Designing an antibody against a Bacillus DUF1878 protein

The target, a DUF1878 domain-containing protein from Bacillus: MENMELEDRLALIEFRQQLLFENTEFSRFLFETKVTKEQLDRIFDLMDALSEEIREEKLITHSSYEQQIYEIVPAKRGNYHFAESISRILHEGRRWPEVFEHVYGSMEKFKSYLNKK

The starting antibody Fv: VH: EVQLVESGGGLVQPGGSLRLSCAASGYNRTFRRTNWVRQAPGKGLEWVGWIRTRTGKPTYAADFKRRFTFSLDTSKSTAYLQMNSLRAEDTAVYYCAKERPSFSLLDSFREVWGQGTLVTVSS VL: DIQMTQSPSSLSASVGDRVTITCSASQDLGNYLNWYQQKPGKAPKVLIYFAEPLQSGVPSRFSGSGSGTDFTLTISSLQPEDFATYYCQQDYKPPRTFGQGTKVEIK

The site is largely helical, combining an acidic stretch (D45, D48, E52), hydrophobic residues (F15, F26, L40, F44) and basic ones (R42, R55, R95). Binder residues are marked VH or VL, unmarked residues are the target's, and numbering is sequential along each chain. Every structure and outcome here is computed rather than measured.

1. In the starting design, our first running best, VH R33 forms salt bridges with D48 and E52, while VH R54 pairs with D45 and lies against R42. Can a candidate with VH R33N and VH R54H out-bind it? Prediction: no, it falls far short, and the model cannot place it reliably. Removing positive charge opposite the acidic stretch may be responsible, but the pair does not separate the substitutions' effects.

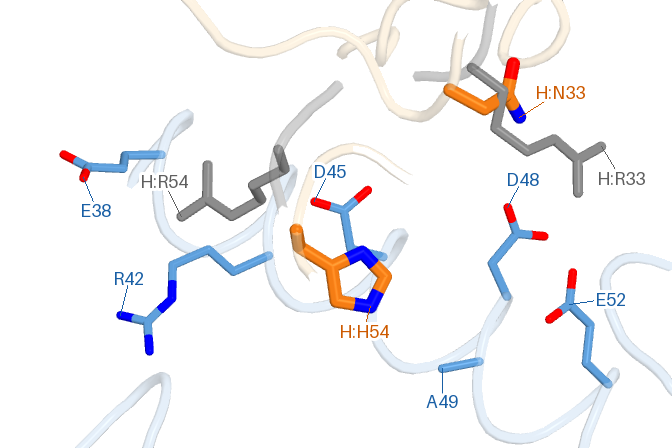
VH R33N and VH R54H near target R42, D45, D48 and E52, with old side chains gray, new ones orange and target residues blue. Each close-up shows one of several predicted models, with close polar atoms joined by dashes; a bond that most other predictions lack is treated as absent in the text.

2. VH F103, in CDR-H3, rests against F15, Q18, K37 and L40. Does VH F103V gain or lose affinity against the running best? Prediction: neither. Valine reaches only F15 and K37, which suggests that a smaller hydrophobic side chain suffices here. The starting design stays.

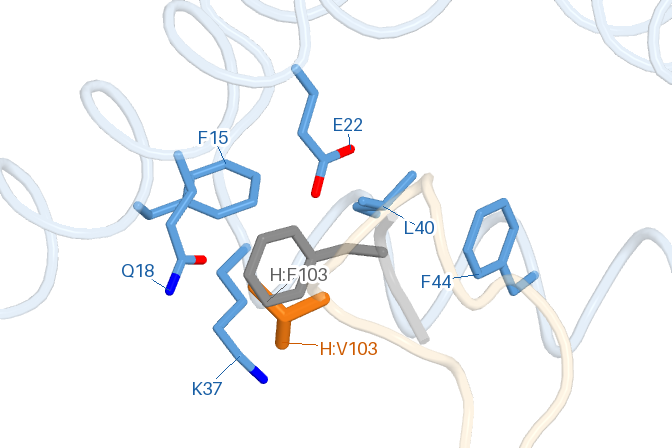
VH F103V with target F15, Q18, K37 and L40.

3. Next to that same phenylalanine, VH S102 grazes F44 and R95. Is the binder improved by VH S102D with VH F103L? Prediction: it appears not; little changes. Leucine keeps the F15 contact, and aspartate only brushes K37, apparently too loosely to profit from the opposite charge. Neither is kept.

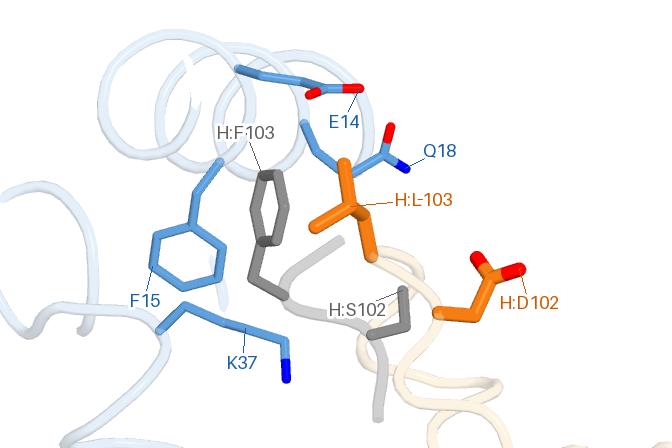
VH S102D and VH F103L near target F15, Q18 and K37, with the old binder laid onto the new pose.

4. VL Y32 lies against R55 and E98 and hydrogen-bonds to E98. VL Y92 also lies against R55, with a backbone hydrogen bond to it. Claim: a candidate with VL Y32D and VL Y92L binds about as well as the running best. True or false? Prediction: false; it binds worse, with no dependable pose. It lacks the aromatic rings around R55, and the aspartate might repel E98, though the blame cannot be divided from this result.

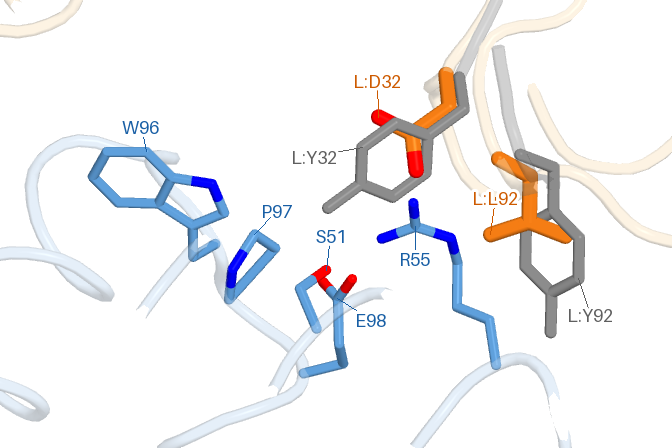
VL Y32D and VL Y92L near target R55 and E98, with the variant laid onto the earlier design's pose.

5. With VL Y92L alone, only the CDR-L3 tyrosine against R55 changes. Does this candidate retain, exceed or fall short of the running best's binding? Prediction: it falls short, again without a settled pose. Leucine can still offer a backbone hydrogen bond, so the likely loss is the ring, whose flat face suits arginine's charged end.

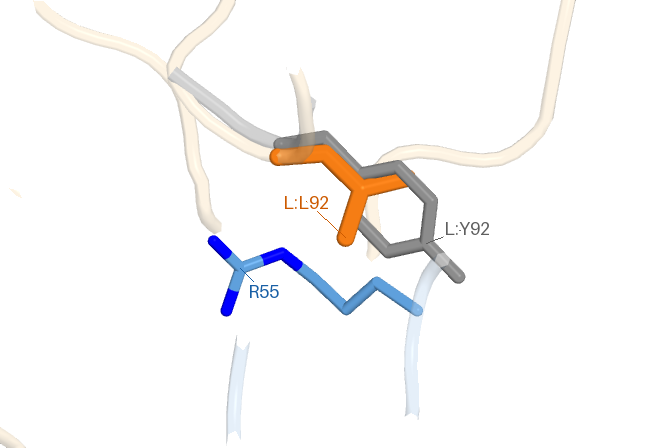
VL Y92L beside target R55, with the variant laid onto the earlier design's pose.

6. VH L105, in CDR-H3, contacts F26 and R95. Can VH L105G out-bind the running best? Prediction: no, it ties. Glycine merely skims T24 and G93, so the leucine's packing seems to contribute little. The substitution is not kept.

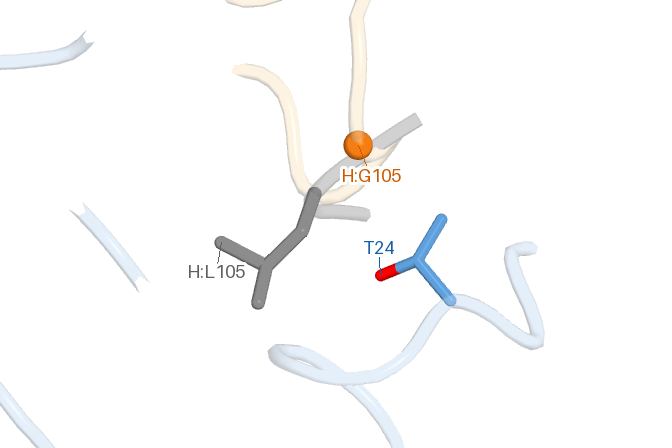
VH L105G near target T24, with the old binder laid onto the new pose.

7. VH R54, in CDR-H2, makes its salt bridge with D45 while pressed against the positively charged R42. Does VH R54G gain or lose affinity? Prediction: neither gain nor loss. Glycine makes no lasting contact; elsewhere VL Y32 gains a hydrogen bond to S51 and VH L105 leaves F26. Arginine's attraction to D45 may be roughly cancelled by repulsion from R42. The starting design remains the running best.

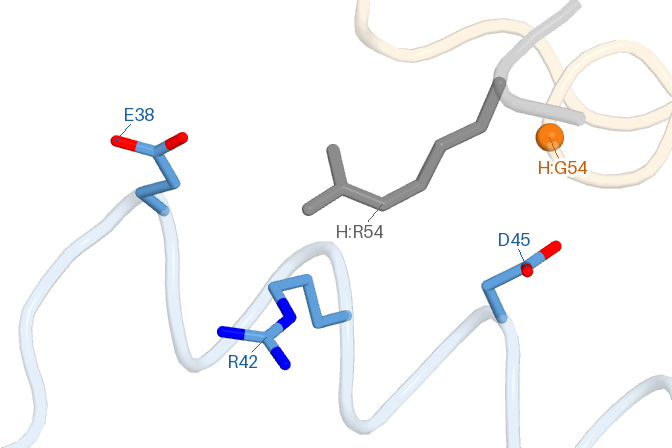
VH R54G with target E38, R42 and D45.

8. VH L105 sits against F26 and R95, and VL Y92 against R55. Is the binder improved by VH L105Y with VL Y92R? Prediction: it appears not; binding worsens, and the pose is uncertain. Putting arginine beside R55 would replace a ring with a like charge, a plausible cost. The bulkier residue at VH 105 could also contribute.

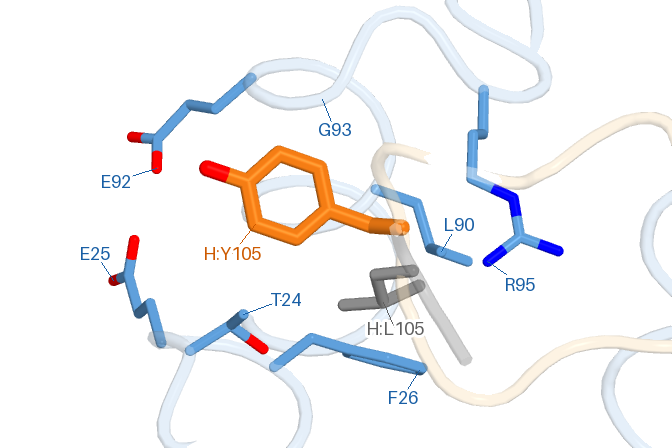
VH L105Y near target T24, F26 and R95.

9. VH S104 hydrogen-bonds to E22. Claim: the VH S104A candidate and the running best bind about equally. True or false? Prediction: true. Alanine has no hydroxyl and makes only glancing contact with E22, and VH R33 loses its salt bridge to D48. Neither interaction looks essential, and the starting design stays.

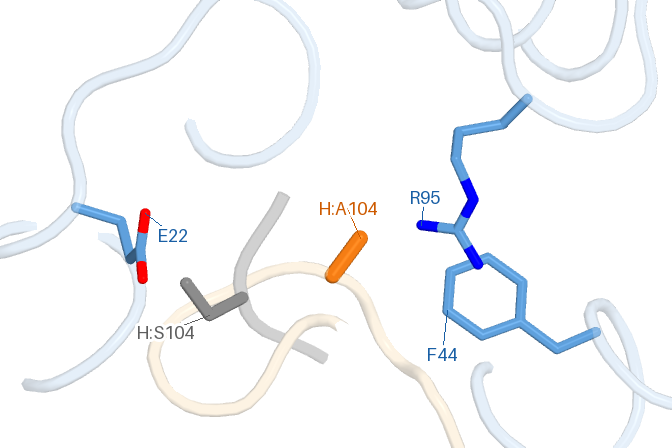
VH S104A with target E22, F44 and R95.

10. VH P101 and VH S108 lie in CDR-H3 without any consistent target contact. Does a candidate with VH P101I and VH S108P retain, exceed or fall short of the running best's binding? Prediction: it exceeds it by a wide margin. Isoleucine packs against F44 and W96, while the new proline lightly touches R95. Covering those aromatic residues with a branched hydrocarbon could help, as could reshaping the loop by moving its proline. Neither substitution is tested alone, and both enter the new running best.

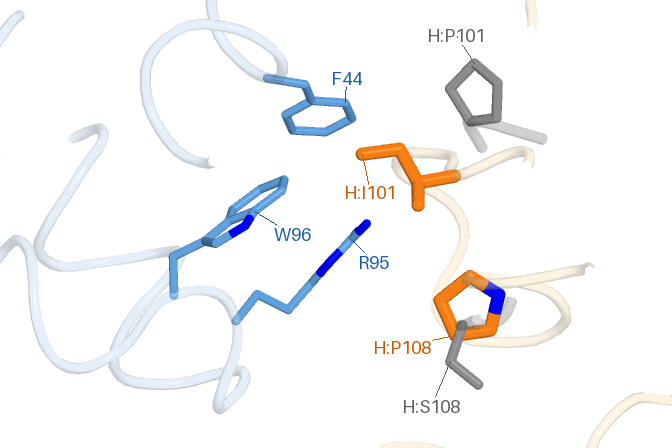
VH P101I and VH S108P with target F44, R95 and W96.

11. In this design VL Y92 still packs against R55 and hydrogen-bonds to it through the backbone. Can VL Y92Q out-bind the running best? Prediction: no, it falls short. Glutamine preserves those contacts, but VL Y32 loses a hydrogen bond it had formed with R55. As with leucine, the result suggests that the ring matters, perhaps partly by holding R55 in place. The tyrosine stays.

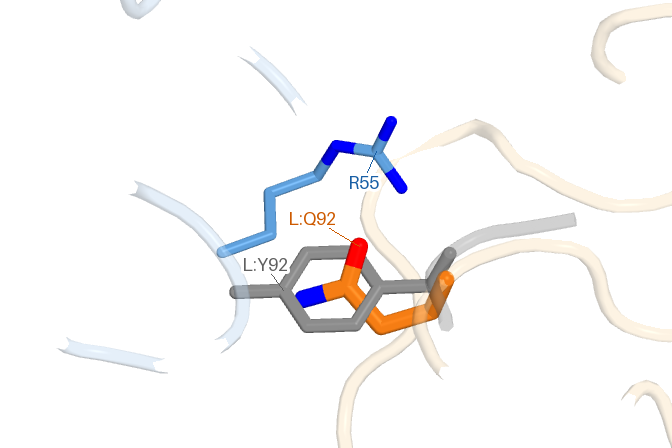
VL Y92Q beside target R55.

12. VH R54 remains between the attraction of D45 and the repulsion of R42. Does VH R54H alone gain or lose affinity against the running best? Prediction: it gains. Histidine nestles against D41, R42 and D45, while VH R52 picks up a salt bridge to D45 and packs against D48 and A49. A mostly neutral ring probably eases the repulsion while supplying packing that glycine cannot. This points to VH R33N as the problem in the first candidate, although CDR-H3 differed there. VH R54H joins the running best.

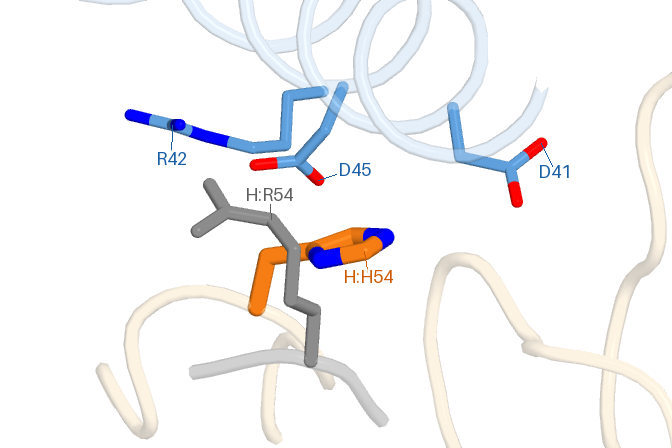
VH R54H with target D41, R42 and D45.

13. Neither VH R29, in CDR-H1, nor VH F109, in CDR-H3, touches the target steadily. Is the binder improved by VH R29Y with VH F109P? Prediction: it appears not; binding worsens sharply. The new residues make no steady contact either, but CDR-H3's contacts shift. VH S102 loses its backbone hydrogen bond to R95, VH F103 leaves E22 and F26, and VH L105 settles against F26 and R95. A proline beside VH P108 may distort the loop, though VH R29Y cannot be ruled out. Both are dropped.

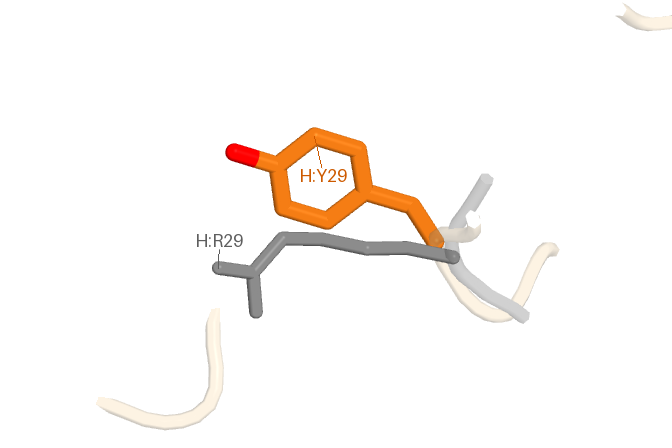
VH R29Y, with no target residue close enough to be drawn.

14. VL E52, in CDR-L2, has no stable contact, while VL K93, in CDR-L3, lies against E56. Claim: a candidate with VL E52D and VL K93S binds about as well as the running best. True or false? Prediction: false; it binds worse. Aspartate forms a salt bridge with R94 and VH T30 meets D41, but serine does not hold E56, and VH P108 loses a backbone hydrogen bond to R95. The losses presumably outweigh the gains, and neither substitution is kept.

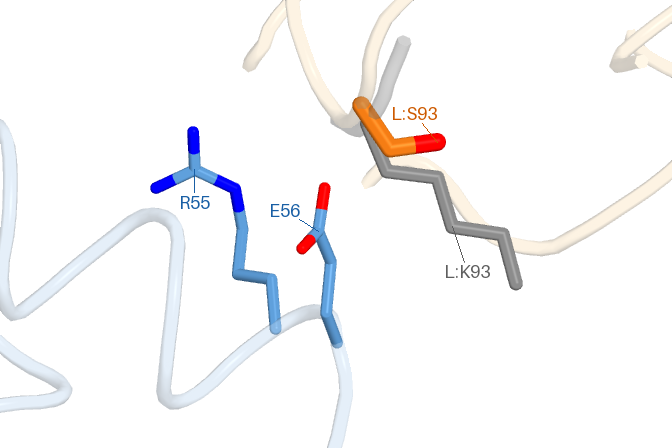
VL K93S near target R55 and E56.

The best design overall carries VH R54H, VH P101I and VH S108P: VH: EVQLVESGGGLVQPGGSLRLSCAASGYNRTFRRTNWVRQAPGKGLEWVGWIRTHTGKPTYAADFKRRFTFSLDTSKSTAYLQMNSLRAEDTAVYYCAKERISFSLLDPFREVWGQGTLVTVSS VL: DIQMTQSPSSLSASVGDRVTITCSASQDLGNYLNWYQQKPGKAPKVLIYFAEPLQSGVPSRFSGSGSGTDFTLTISSLQPEDFATYYCQQDYKPPRTFGQGTKVEIK

It is predicted to bind far better than the start, with moderate confidence in the modelled interface.

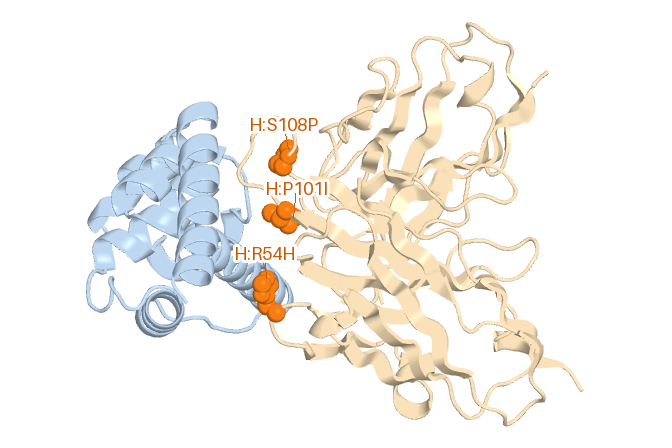
The final complex, with the target pale blue, the binder pale orange and side chains that differ from the start as orange spheres.

For this target, the predictions favor arginines at VH 32, 33 and 52 facing the acidic stretch, with histidine at VH 54, where R42 makes another positive charge less useful. In CDR-H3 they favor VH I101 against F44 and W96 together with VH P108, whose backbone bonds to R95. VH F103 covers the patch around F15, although smaller side chains at VH 103, 104 and 105 are tolerated in the starting design. Around R55 they favor tyrosine at VL 92, supported by VL Y32.

The predictions argue against leucine or glutamine at VL 92. On the weaker evidence of paired substitutions, they also discourage arginine there, removing the charge of VH R33 or VL K93, and adding proline at VH 109.